The surface this binder covers is a stretch of β-sheet with exposed hydrophobic side chains, bordered by a helix and several acidic loop residues. It belongs to a reverse transcriptase RNase H-like domain-containing protein from Ectocarpus sp. CCAP 1310/34. All structures and outcomes described here are computed, and none is measured in an experiment.

Target sequence: MVDLTKKDAVKSVAKRWGPKHDEAFAEVKRLLTNAPVLHFPDFSKEFVIHVDASEVGAGAFLAQQNGDDVNIVAYFSQRFNKSQQHYSATMKECYAVVLAIQHWRPYLWGRHFTCVTDHAALRYLYTMQDTSNMLTRWAIALQSFDFTTIPSLD

Starting minibinder, 91 residues: ELSPPDQEILGGILIRIGKVLMRLYFGTDDEARRARILRQVRALAAAIGELFPDLGRDFLYAVRNARSAEEFNRLSSAGLERHVRAARAQR

The predicted pose of the binder on its target:
């Protein structure tokens, strides 16, 4: 937080964000954590998670429908290690779902939620009978949660 | 300080949030609801632009020009692809 001058010394993007970078960064965090973008959870309402994988990591966000509005509660990212970067696209998406659900266990355990992801990824996990120990462990981990999968609209 | 992989992942998350909001926008005829959703979209656009100026410009273009959720998804995905290419070029 206090080491803002190192960031200013870095790149053309950093130049655009130069001396005002700290103020802009704080403003972005405020926008992401405040009512226009991020909201406190309401445990009386159902959660939705949105999960994606890229070549380099998992990204996800946790949300709730509030009347006509969507309240974004949190977001999550985790880089893949070298071995995980070699997973198939389907396996990366499966792993991203596992990571997101485990990360948000305190919000998701014991209640129904919706998972928005590439549905082919989770179908792959559930239709294989002769899978590796890793895929089997992922299936077991997800089995203890109560959720409905909806395909992403991408 | 964001590494190129983190730039890629965060950009993806932010664009996904935009797609959810714009789907809701196009899914209602209620002017008051549309106005509330656009306030969230403008806040998101500001956050994207502060972090990733080029992605923010592309996001705003998609917001202004899309006439359906499907068109918004196409335009915003094109902007994300450029962002991902730029992030990978730094590696």
């Amino acid at each position: 937080m206090v080491d803002l001058t190192k960031k200013d010394a870095v790149k053309s993007v950093a130049k655009r964000w130069g001396p005002k970078h700290d103020e802009a960064f704080a403003e972005v965090k405020r926008l992401l954590t405040n009512a226009p973008v991020l909201h406190f959870p309401d445990f009386s309402k159902e959660f939705v998670i949105h999960v994606d994988a890229s070549e380099v990591g998992a990204g996800a966000f946790l949300a709730q429908q509030n009347g006509d509005d969507v309240n974004i509660v949190a977001y999550f990212s985790q880089r893949f290690n070298k071995s995980q970067q070699h997973y198939s696209a389907t396996m990366k998406e499966c792993y991203a779902v596992v990571l997101a659900i485990q990360h948000w266990r305190p919000y998701l355990w014991g209640r129904h939620f919706t998972c928005v992801t590439d549905h082919a990824a989770l179908r792959y996990l559930y239709t294989m009978q002769d899978t590796s120990n890793m895929l089997t462990r992922w299936a077991i981990a997800l089995q203890s949660f109560d959720f409905t999968t909806i395909p992403s609209l991408d | 300080e964001l590494s190129p992989p983190d730039q890629e992942i965060l950009g993806g998350i932010l664009i996904r949030i935009g797609k959810v909001l714009m789907r809701l926008y196009f899914g209602t005829d209620d002017e008051a609801r549309r106005a509330r959703i656009l306030r969230q979209v403008r806040a998101l656009a500001a956050a994207i632009g502060e972090l990733f100026p080029d992605l923010g410009r592309d996001f705003l273009y998609a917001v202004r020009n899309a006439r359906s959720a499907e068109e918004f998804n196409r335009l915003s995905s094109a902007g994300l692809e450029r962002h991902v290419r730029a992030a990978r070029a730094q590696r």

The binder's first helix lays Ile9, Ile13 and Ile17 across the sheet, between salt bridges from Asp6 to target Arg79 and from Arg16 to target Asp52. Each round edits the parent, meaning the best binder so far.

What happens when Gln40 to Lys is made in the second helix?

The edit is predicted to strengthen binding and is carried forward. Gln40 only grazes target Pro36, His39 and Val70, whereas lysine forms a salt bridge with target Asp69 and hydrogen bonds to Asn71 and the Val70 backbone. Binder Arg36 loses its own bridge to that aspartate, but the new bonds appear to more than compensate.

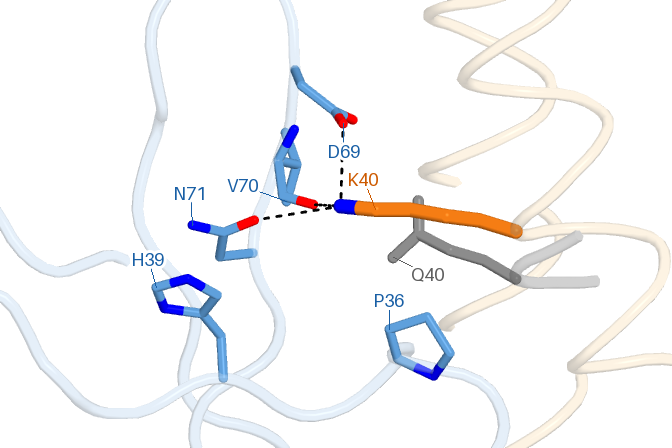
Gln40 to Lys, with the old side chain gray, the new one orange, and target residues including Asp69, Val70 and Asn71 blue. Each close-up shows one of several predicted models, with close polar atoms joined by dashes; the description keeps to bonds found in a majority of the models.

How does Val20 to His, in the first helix, fare?

It is a large predicted loss. Valine rests against target Phe61, while the histidine variant cannot be placed reliably on the target. A larger, more polar ring probably fits this hydrophobic spot poorly.

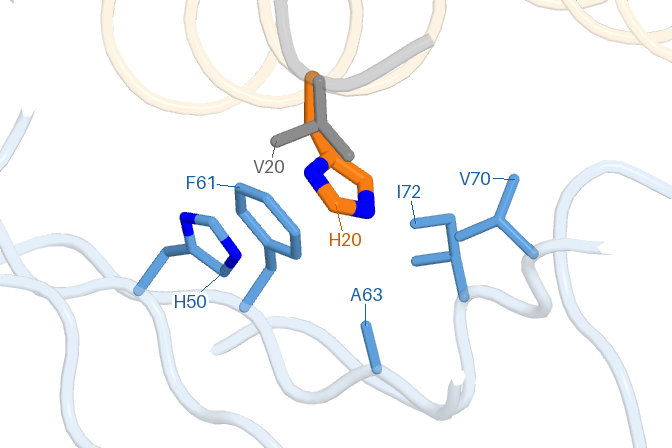
Val20 to His beside target His50, Phe61 and Val70.

What comes of pairing Arg16 to Tyr in the first helix with Arg33 to Asn in the second?

The pair is far inferior by the score. Tyr16 lies against target His50, Asp52 and Phe61, and Asn33 hydrogen bonds to the backbone of target Asp68, but neither neutral residue can keep arginine's salt bridge, to Asp52 and Asp68 respectively. Lost charge pairing is a likely cause, though each edit's share is unknown.

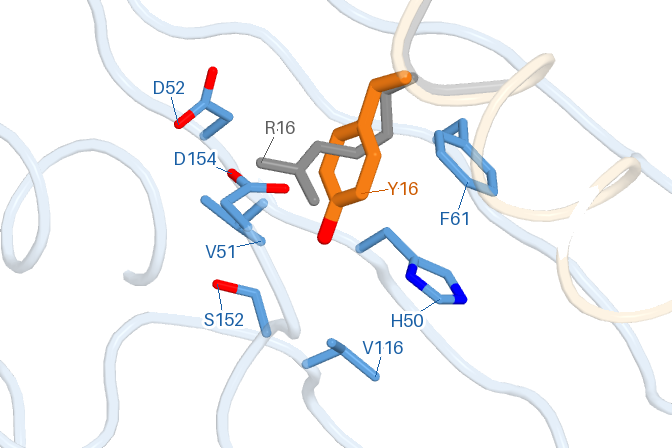
Arg16 to Tyr near target His50, Asp52 and Phe61.

What about Leu10 to Tyr in the first helix with Arg88 to Pro in the fourth?

This round underperforms in silico. Leu10 touches target Val28 and Tyr75; tyrosine keeps Val28, trades Tyr75 for Phe25 and hydrogen bonds to target Ser77. Proline gives up arginine's contact with target Glu55 and may disturb its helix, so either edit could be responsible.

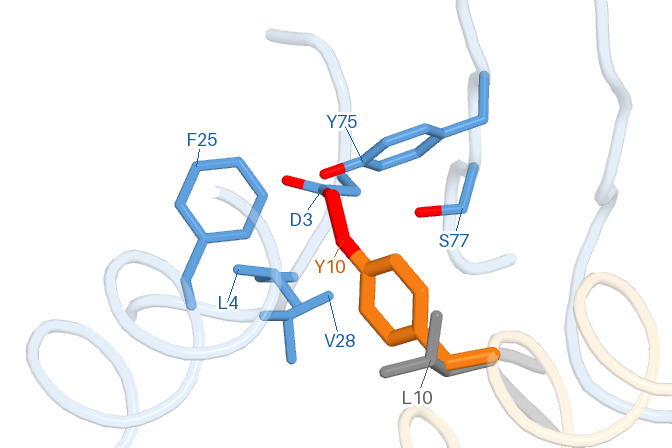
Leu10 to Tyr among target Phe25, Val28, Tyr75 and Ser77.

Does Ile13 to Leu, midway along the first helix, make a difference?

It is predicted to weaken binding. The side chain still meets target Tyr75 but shifts from Gly59 to Ala60 and Phe61, while binder Ile9 and Ile17 lose contact with target Ser77 and Ile72 respectively. Since the two side chains are isomers, branching seems to matter for seating the helix.

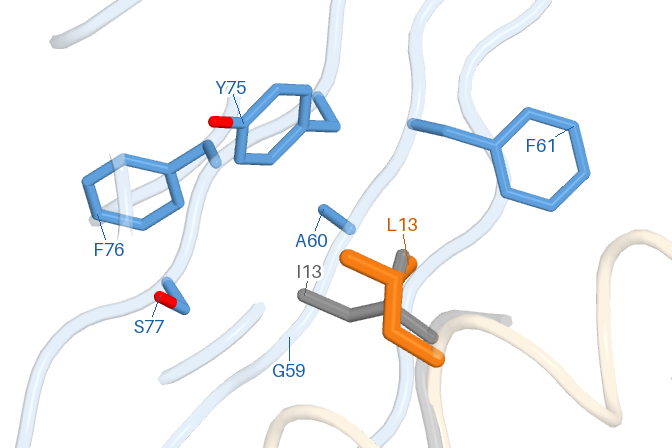
Ile13 to Leu over target Gly59, Ala60, Phe61 and Tyr75.

What follows from Ile9 to Val plus Ile17 to Glu, on the same helix face?

Together they are predicted to be highly damaging, and no dependable bound arrangement emerges. In the parent, Ile9 covers target Val56, Gly57, Ser77 and Arg79, and Ile17 meets target Phe61 and Ile72. Burying a charge against that hydrophobic pair is the likelier problem, although the shorter valine may contribute.

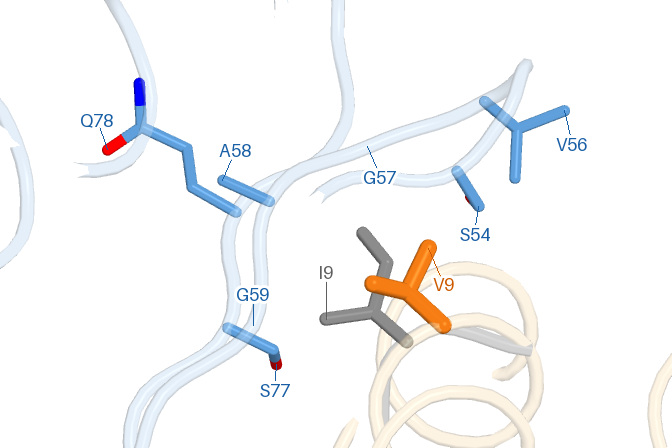
Ile9 to Val near target Val56, Gly57 and Ser77.

How does the design respond to Asp6 to Glu, early in the first helix?

It underperforms badly in silico. Aspartate touches target Phe25 and forms a salt bridge with Arg79; glutamate contacts target Trp17 and Arg79 without that bridge. The charge is unchanged, which suggests that the extra methylene spoils the pairing geometry.

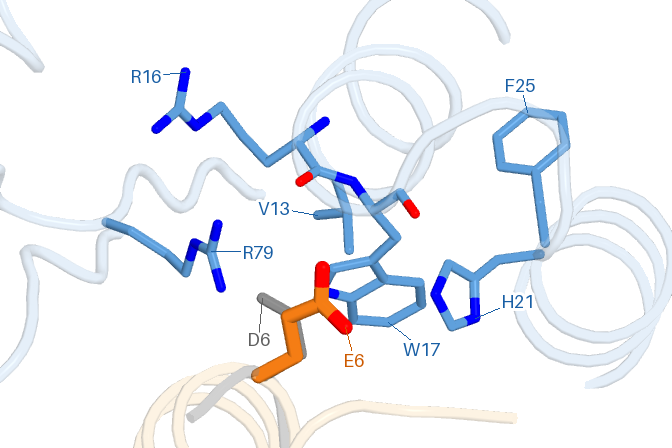
Asp6 to Glu with target Trp17, Phe25 and Arg79.

What does Glu71 to Asp do in the fourth helix?

It is predicted to be tolerated, with no real change, and the parent stays. Neither side chain makes lasting contact with the target.

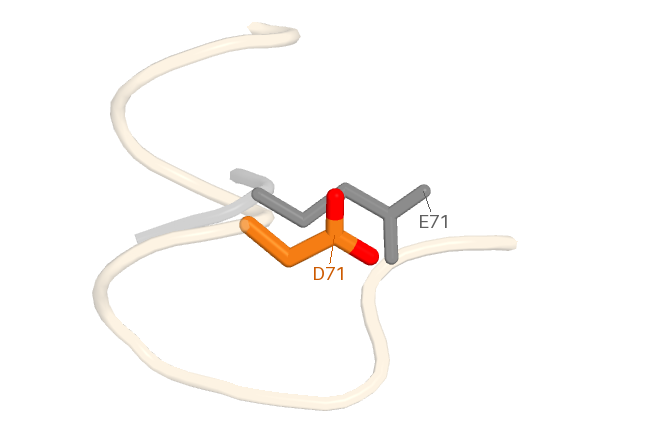
Glu71 to Asp, with no target residue near enough to draw.

What is the effect of Glu1 to His and Ser3 to Gln in the N-terminal loop?

They bring a predicted gain, and both join the parent. Position 1 brushes target Lys20 before and Ala24 after, while position 3 stays at the fringe of target Arg79. Such faint contacts do not explain the result or single out either edit.

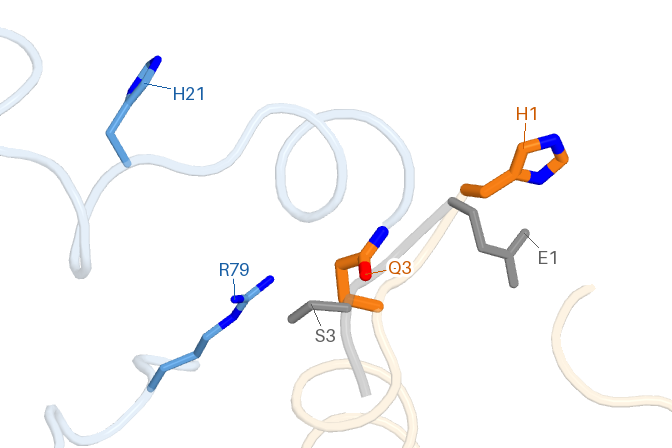
Ser3 to Gln and Glu1 to His, with target His21 and Arg79.

How do Arg16 to Phe and Leu24 to Phe, both in the first helix, turn out?

They are predicted to weaken binding greatly, leaving the binder's placement uncertain. Arg16 bridges to target Asp52, hydrogen bonds to Ser152 and leans on Phe61, while Leu24 touches target Val70. Phenylalanine cannot supply those polar bonds and may also be too bulky at position 24.

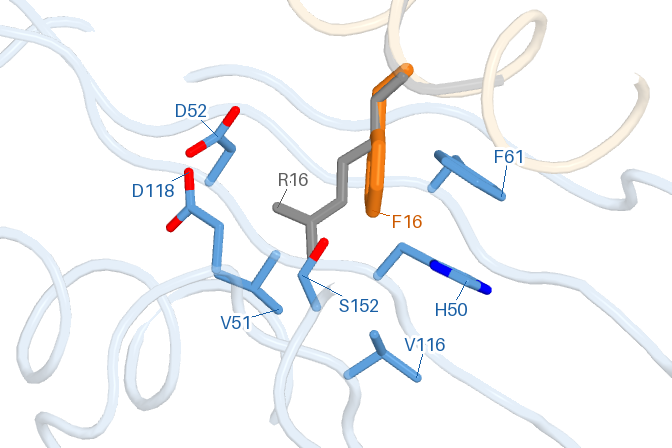
Arg16 to Phe, overlaid on the parent's pose, near target Asp52, Phe61 and Ser152.

What if Gln3 to Tyr in the loop accompanies Ile17 to Val in the first helix?

The result is level by the score, so neither is kept. Tyr3 turns a glancing approach to target Arg79 into packing and hydrogen bonds to target His21. Val17 retains target Phe61 and Ile72 and adds Tyr75. Added contacts need not improve a design, though opposing effects could be cancelling here.

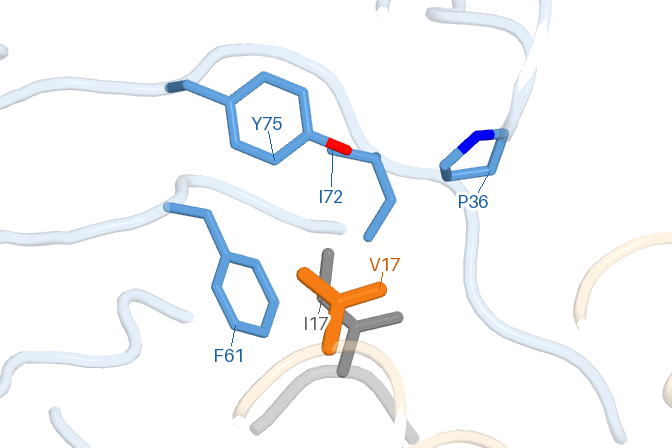
Ile17 to Val beside target Phe61, Ile72 and Tyr75.

Where do Lys19 to Arg in the first helix and Asn73 to Ala in the fourth lead?

They are predicted to be neutral, and the parent is unchanged. Lys19's salt bridge to target Asp154 disappears, as do Asn73's hydrogen bonds to the backbone of target Leu153 and Asp154. Both replacements merely skim Asp154, suggesting that these bonds to the target's tail contribute little.

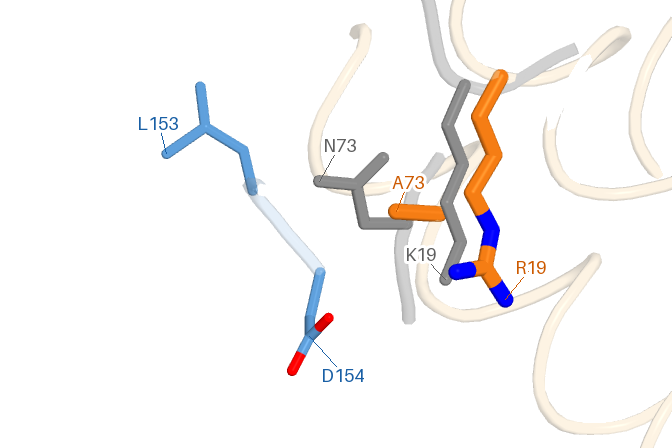
Asn73 to Ala and Lys19 to Arg by target Leu153 and Asp154.

What results from Arg23 to Phe in the first helix with Lys40 to Val in the second?

The round gives a large predicted loss and no trustworthy complex. In the parent, Arg23 hydrogen bonds to the backbone of target Leu153, and Lys40 to target Asn71 and the Val70 backbone. Hydrophobic side chains cannot make these bonds. The earlier gain from Lys40 makes its removal a plausible cause, without clearing Phe23.

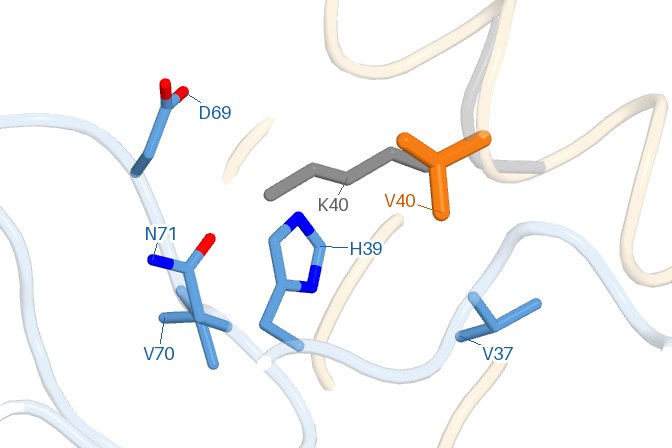
Lys40 to Val, overlaid on the parent's pose, near target Asp69, Val70 and Asn71.

How about Arg16 to Lys with Lys19 to Glu, one helical turn apart?

This variant is markedly inferior by the score. Lys16 keeps target Phe61 and the hydrogen bond to Ser152, but touches Asp52 without a salt bridge. Glu19 loses the bridge to target Asp154. Arginine's forked, charged tip may be needed at position 16, and the acidic tail may also repel glutamate.

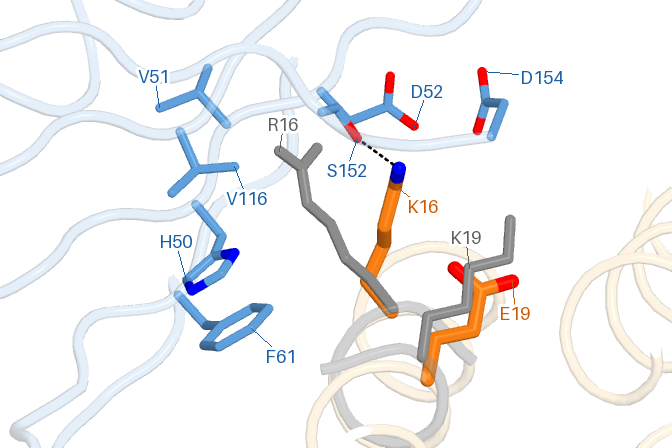
Arg16 to Lys and Lys19 to Glu, with target Asp52, Phe61, Ser152 and Asp154.

What does Ile17 to Met do in the first helix?

It is predicted to strengthen binding greatly and becomes part of the parent. Methionine meets the same target residues, Phe61 and Ile72. Elsewhere, binder Leu2, Pro5 and Leu10 gain contacts with target Phe25, Arg79 and Tyr75 respectively, while Val20 loses target Val70. The flexible, unbranched side chain may let the whole helix settle more snugly.

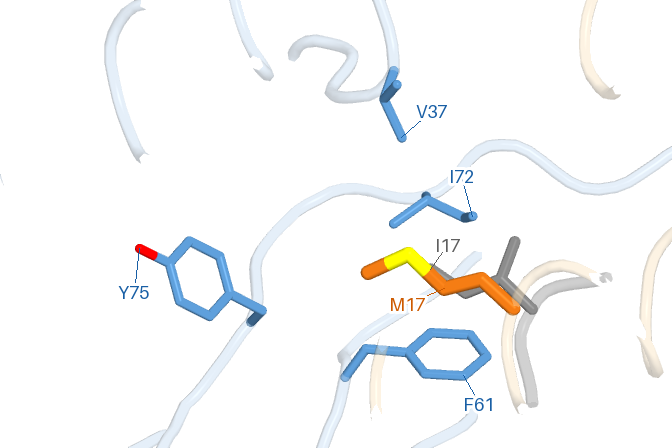
Ile17 to Met among target Val37, Phe61, Ile72 and Tyr75.

And Lys19 to Met, two residues along?

It is predicted to be tolerated without benefit and is not carried forward. The salt bridge to target Asp154 dwindles to a light touch, so this single edit suggests that the bridge is dispensable.

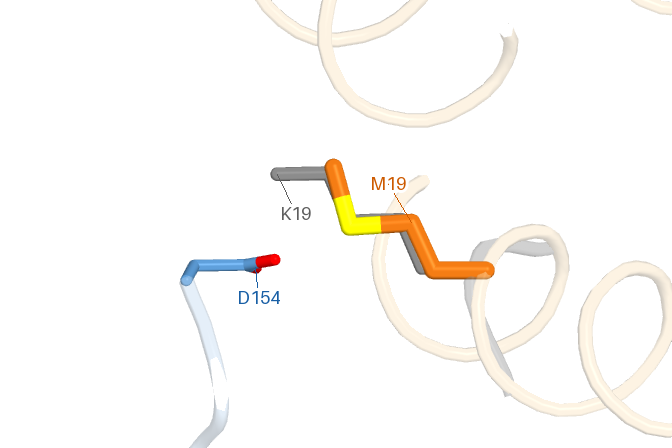
Lys19 to Met beside target Asp154.

Does Arg91 to Lys, at the binder's C-terminus, change anything?

It performs about the same in silico, and the parent stands. Arginine scarcely reaches target Val56 and lysine has no persistent contact, as befits a peripheral position.

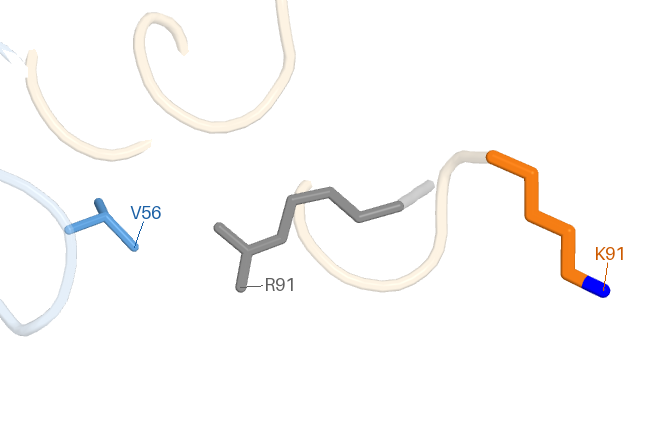
Arg91 to Lys near target Val56.

The best design overall carries Glu1 to His, Ser3 to Gln, Ile17 to Met and Gln40 to Lys. It far outperforms the starting design in silico, and its interface is predicted with confidence.

Final sequence: HLQPPDQEILGGILIRMGKVLMRLYFGTDDEARRARILRKVRALAAAIGELFPDLGRDFLYAVRNARSAEEFNRLSSAGLERHVRAARAQR

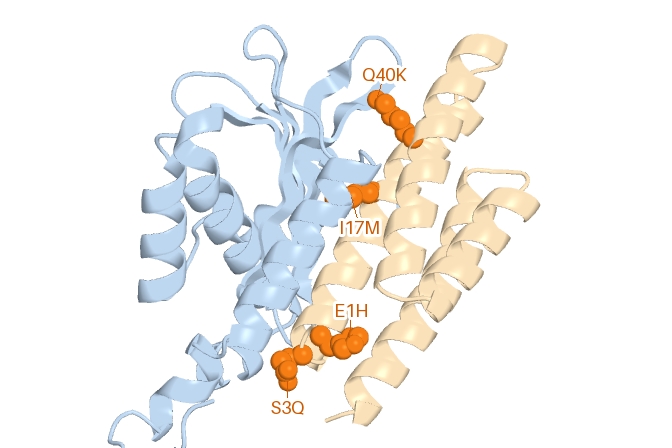
The whole final complex, with the target pale blue, the binder pale orange and the side chains that differ from the start as orange spheres.

What, then, does this target want from a binder?

The predictions favor a closely fitted hydrophobic helix face over the sheet around target Gly59, Phe61, Ile72 and Tyr75. Single edits support isoleucine over leucine at binder position 13, methionine over isoleucine at 17 and valine over histidine at 20, with Ile9 and Leu10 completing the face.

Around it, they favor charges with the appropriate reach: Asp6 for target Arg79, Lys40 for target Asp69 and its neighbors, and probably Arg16 for target Asp52, although Arg16 is only ever replaced alongside another edit. Binder positions 71, 73 and 91 look more permissive, and position 19 accepts arginine or methionine. The predictions argue against lengthening Asp6, putting polar or charged groups into the hydrophobic face, and trading the charged anchors at 16 and 40 for aromatic or aliphatic side chains.